# Side-chain swaps in a minibinder against ZapA

Target, cell division protein ZapA from Bacillus thuringiensis: MSQQKGKKSRINVEIYGQQYSVVGDESTSHIRMVAAIVDDKMRELNAKNPSLDTSRLAVLTAVNVIHDYIKLKEEHEKLKESMTKKGME

Starting design, a 76-residue minibinder: NREGLSIPEQIKAITLPDLVFLETLAEFLILLAERAYNDGIKRGAPKGDIEFTKAVLDITKQILKEVIEEMEKVLS

The site was a long, largely hydrophobic surface formed by the target's helices and bordered by its strands. Binder helix 1 laid F21, L25, F28, L29 and L32 across target residues including Y20, V34, I37, A58, A62 and V65, while helix 2 covered target V59, V63, I66 and Y69. Charged target residues, among them E26, D53, R56 and K73, lined the rim.

All structures and effects on binding were computed, and none was tested by experiment. Each mutant was made from the running best, initially the starting design, and compared with it.

## The rim around target E26 and H30

Carrying V20Y and F52L, the binder was predicted to interact more weakly with the target than the running best did. Binder V20 had rested against target E26, and F52, on helix 2, against target V59 and V63. The mutant could not be placed reliably, so its new contacts were unknown. Tyrosine may have fitted poorly at the rim, or leucine may have covered the valines less fully. Neither swap was kept.

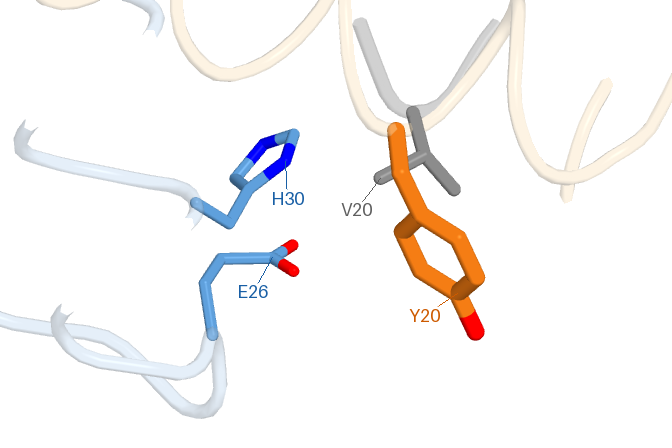
Binder swap V20Y near target E26 and H30, with the old side chain in gray, the new one in orange and target residues in blue. In every panel, a dashed line is a polar contact in that particular model; a bond that most other predictions lack is treated as absent in the text.

With L5R and T24W, the binder was expected to bind far less tightly. Binder L5 lay in a loop with no lasting target contact, whereas T24, on helix 1, had hydrogen-bonded to target H30 and nestled against H30 and V34. Again no dependable bound structure emerged. Replacing a small hydroxyl-bearing side chain with a bulky indole plausibly broke the bond and crowded the site, although L5R could have contributed. The starting design stayed in place.

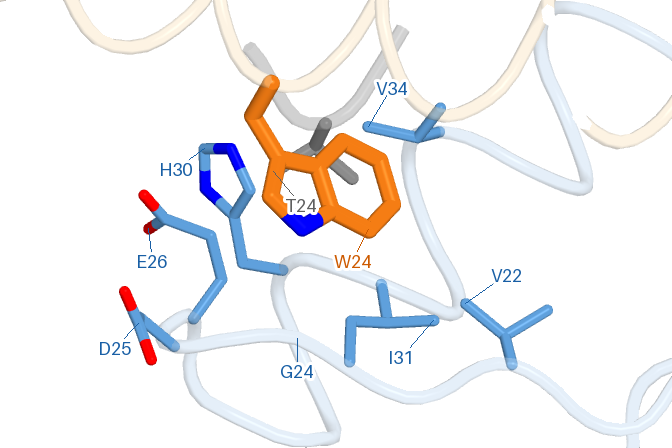
Binder swap T24W among target V22, E26, H30, I31 and V34.

## Along the target helix from S55 to H76

Next to the running best, the D18F and A33L mutant was predicted to bind the target far better. Neither helix 1 position had been in steady contact before. Now F18 lay against target L72, K73 and H76, and L33 reached target V59 and A62. Binder I11 also met target K80, and binder I14 met target L79 and M83. On helix 2, I59 left target I66 and E66 lost its hydrogen bond to target Y69.

Both swaps put a larger nonpolar side chain onto available surface, which probably explained the gain, though their shares could not be separated. Both were carried forward.

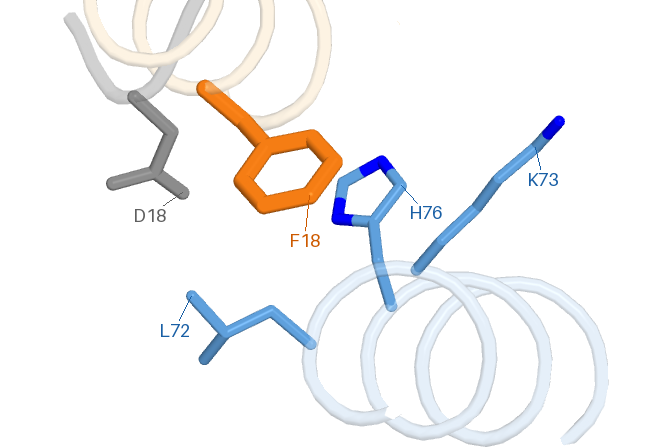
Binder swap D18F beside target L72, K73 and H76.

For D39E and P46S, the predicted consequence was that binding held about level. Binder residue 39 only grazed target S55, whether as aspartate or as the longer glutamate. In the binder's loop, serine gave up proline's faint contact with target R56. Binder R35 lost its hydrogen bond to the backbone of target Q19, with no evident net cost. These peripheral swaps were not kept.

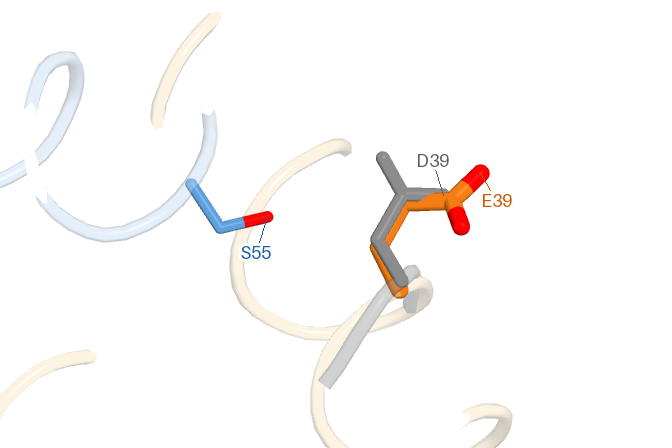
Binder swap D39E next to target S55.

## The central patch and its S55 edge

Given F28I and G40L, the mutant was expected to surpass the running best in binding the target. On helix 1, F28 had spanned target strand residues I15 and V22, along with V13, I31, V34 and A35. The smaller isoleucine kept to the target's helix, at V34, A35 and V38. Binder G40 had made no stable contact, while leucine there leaned on target S55 and R56.

Neighbors adjusted too: binder T24 gained target I31, binder L31 gained target V22, and binder L32 exchanged target M42 for I15. Leucine may have helped by adding surface and favoring a helix more than glycine does, and isoleucine may have let its neighbors settle. The pair became part of the running best.

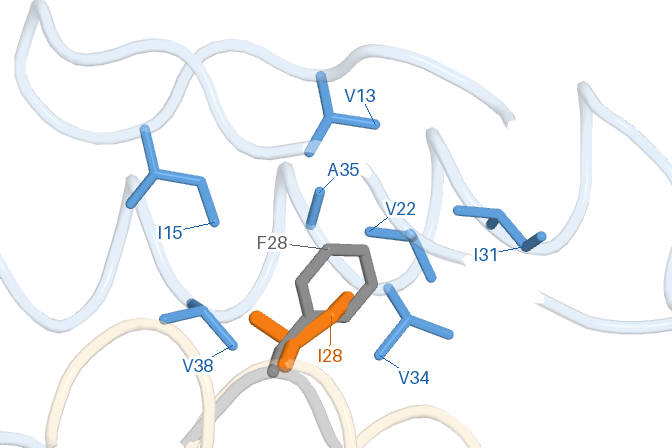
Binder swap F28I amid target V13, I15, V22, I31, V34, A35 and V38.

Modeling of L32I and A36V indicated essentially unaltered binding. Binder I32 retained leucine's contacts with target I15 and Y20 but missed A58, and V36 sat against target S55 as alanine had. Binder R43 gained a hydrogen bond to target S55, and binder E70 a salt bridge to target K73, while binder I7 and I28 lost target G87 and V38, respectively. The small changes may have offset one another, and the running best was unchanged.

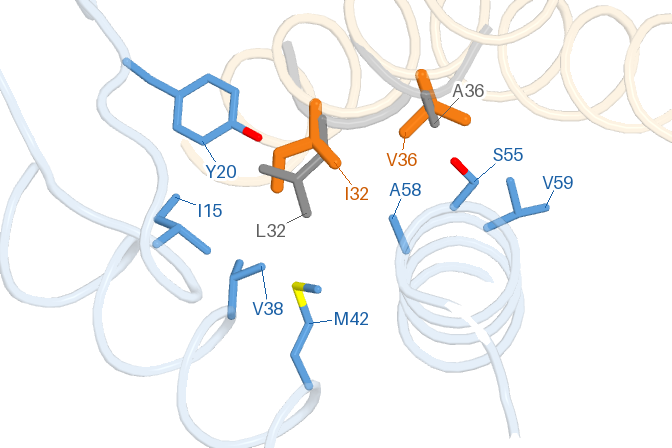
Binder swaps L32I and A36V with target I15, Y20, M42, S55 and A58.

## The acidic loop and target Y69

Carrying L22S and E23R, the binder formed a stronger predicted interaction than the running best. Binder E23, on helix 1, had no steady contact in the running best, and in the starting design it had sat close to the like-charged target E26. Arginine formed salt bridges with target D25 and E26. Binder residue 22 touched target Y69 as either leucine or serine, but now binder F18 and L25 reached that ring too. Binder L29 gained target V38, and binder L32 lost target I15.

A positive charge facing an acidic loop was a natural explanation, though the smaller serine may also have made room around the tyrosine. Both swaps were carried forward.

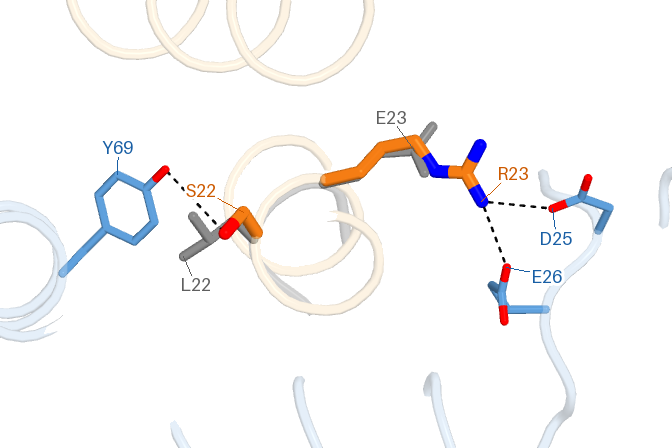
Binder swaps E23R and L22S with target D25, E26 and Y69.

With V20R and L31G, the binder was expected to bind about as tightly as before. Binder R20 kept valine's contact with target E26 and added a salt bridge to it. Binder L31 had covered target Y20 and V22, whereas glycine scarcely reached Y20. Like charges also drew together, binder R23 near target K5 and binder E70 near target E77. A gain might have cancelled a loss, or both swaps might have mattered little. Neither was kept.

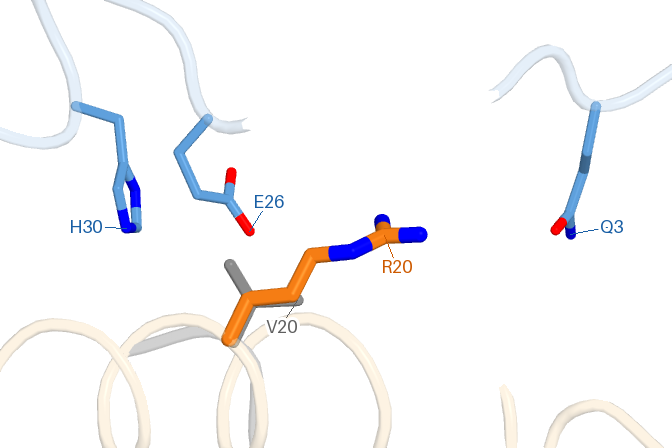
Binder swap V20R with target Q3, E26 and H30.

Compared with the running best, the V20R and N38D mutant was modeled as binding about equally well. Arginine again added a salt bridge to target E26, while binder residue 38, on helix 1, stayed clear of the target as asparagine or aspartate. This suggested that the extra bridge was worth little, perhaps because binder R23 already engaged the same glutamate. The running best retained V20 and N38.

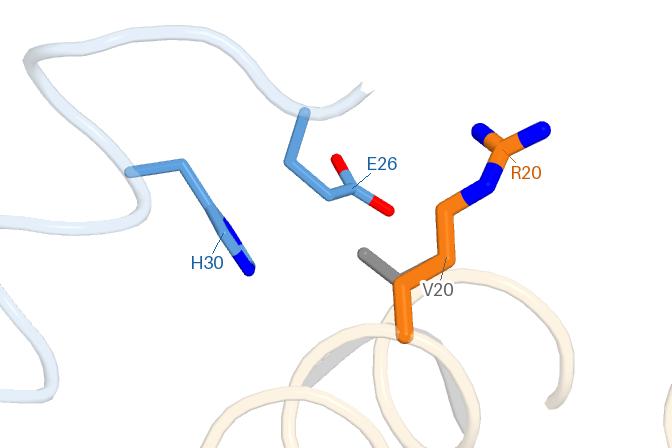
Binder swap V20R beside target E26 and H30.

## The strand edge and the ends of the interface

In the case of Q10I and L32I, predicted binding held steady. Early in helix 1, I10 turned glutamine's glancing contact with target M83 into a fuller one, but binder I14 lost that methionine. At binder position 32, isoleucine kept target Y20 and A58 and traded M42 for I15. Binder I7 and L25 lost target G87 and Y69, respectively. Hydrophobic contact seemed mostly to have been redistributed, and the swaps were dropped.

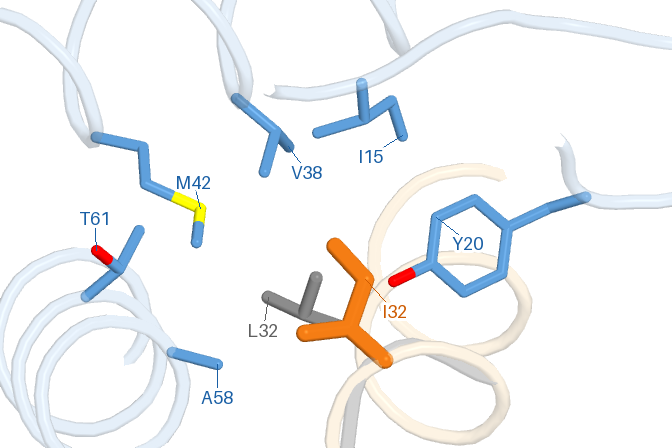
Binder swap L32I among target I15, Y20, V38, M42, A58 and T61.

Given L31N and A36V, the mutant was expected to roughly equal the running best. Binder N31 only skimmed target Y20, S21 and V22, where leucine had lain firmly on Y20 and V22. Binder V36 preserved alanine's contact with target S55, whose hydrogen bond passed from binder D39 to binder R43. Together with the glycine mutant, this suggested that position 31 contributed little despite its contacts. Neither swap was adopted.

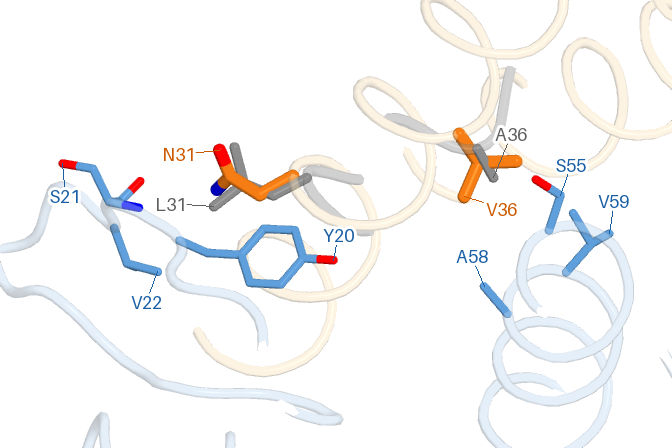
Binder swaps L31N and A36V with target Y20, S21, V22, S55, A58 and V59.

The computed result for E3N and A45S was little or no change in binding. Both positions lay in binder loops. Residue 3 had no persistent target contact in either form, and residue 45 merely brushed target R56, with or without serine's hydroxyl. The contacts stayed the same, as did the running best.

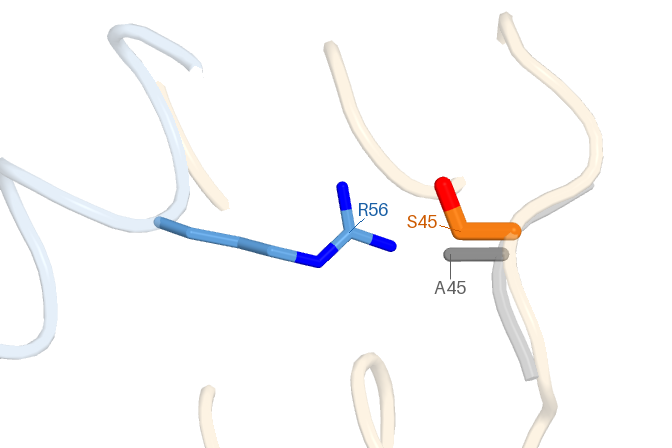
Binder swap A45S near target R56.

Carrying V20R and L32I, the binder formed a predicted interaction that about matched that of the running best. Binder R20 once more added a salt bridge to target E26. Binder I32 retained only target Y20, losing M42 and A58, and binder E70 approached the like-charged target E77. Both swaps had also appeared in neutral mutants with other partners, so the simplest reading was that each was tolerated without helping. They were not kept.

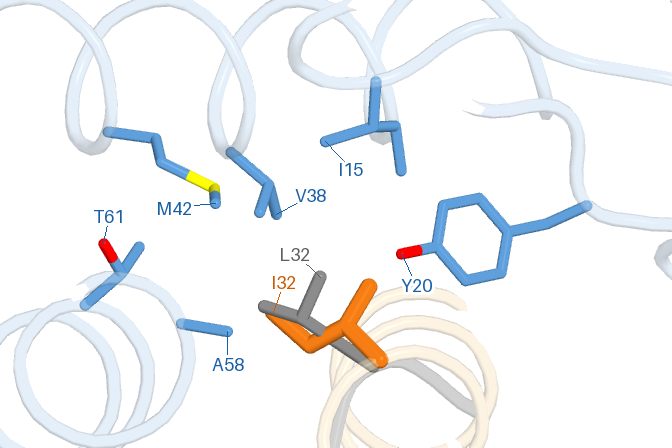
Binder swap L32I shown with target I15, Y20, M42 and A58.

## The patch from target Y69 to H76

With F18H and S22I, the binder was expected to bind less tightly. Binder F18 had contacted target Y69, L72, K73 and H76, but the smaller, more polar histidine kept only L72 and H76. Binder I22 touched target Y69 as serine had. Binder L25 lost that tyrosine and binder L29 lost target V38, and new contacts, including binder R2 with target K86, evidently did not compensate.

The L25 and L29 contacts had first appeared in the mutant that introduced S22, so renewed bulk there may have displaced them. Poorer coverage by histidine was just as plausible a cause. Both swaps were discarded.

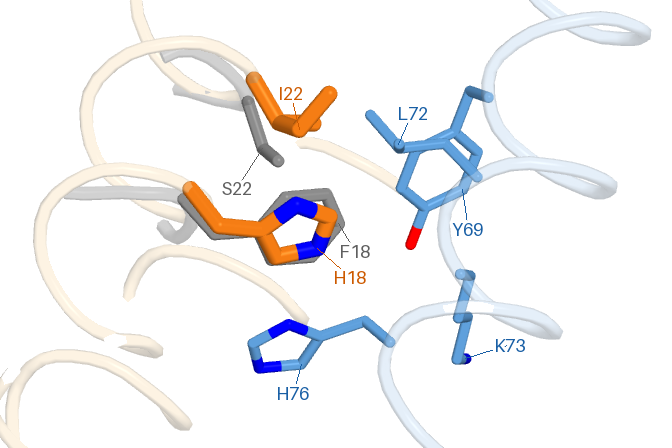
Binder swaps F18H and S22I with target Y69, L72, K73 and H76.

## The whole interface

The best design overall carried D18F, L22S, E23R, F28I, A33L and G40L, all on helix 1. It was predicted to bind far better than the starting design, and its interface was modeled with confidence.

Final design: NREGLSIPEQIKAITLPFLVFSRTLAEILILLLERAYNDLIKRGAPKGDIEFTKAVLDITKQILKEVIEEMEKVLS

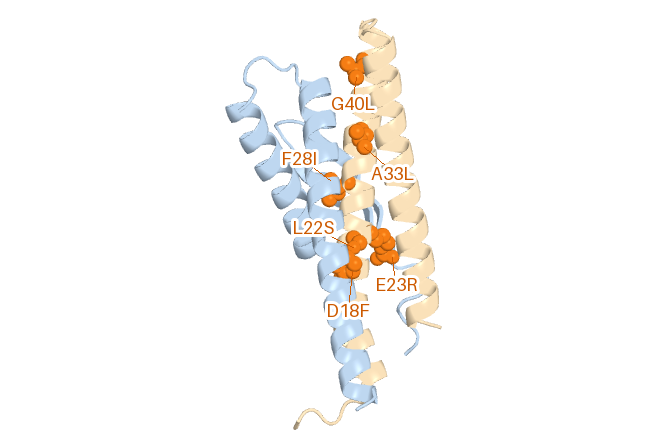
The final complex, with the target in pale blue, the binder in pale orange and side chains that differ from the start as orange spheres.

The predictions favored a long nonpolar stripe on binder helix 1. It included a phenyl ring at 18 for the target's Y69 to H76 patch, isoleucine at 28 for target V34, A35 and V38, and leucines at 33 and 40 for the target helix from S55 to A62. Binder F21, L25, L29 and L32 filled in the stripe, supported by F52 and I63 on helix 2. Alongside it, the favored combination was a small residue at 22, arginine at 23 facing target D25 and E26, and a compact hydrogen-bonding threonine at 24. Because swaps came in pairs, these individual preferences remained inferences.

The predictions disfavored mutants with tryptophan at binder position 24, with tyrosine at 20 plus leucine at 52, or with histidine at 18 plus isoleucine at 22. They showed no benefit from a further salt bridge to target E26, from conservative swaps at binder positions 32, 36 and 39, or from small changes in the binder's loops.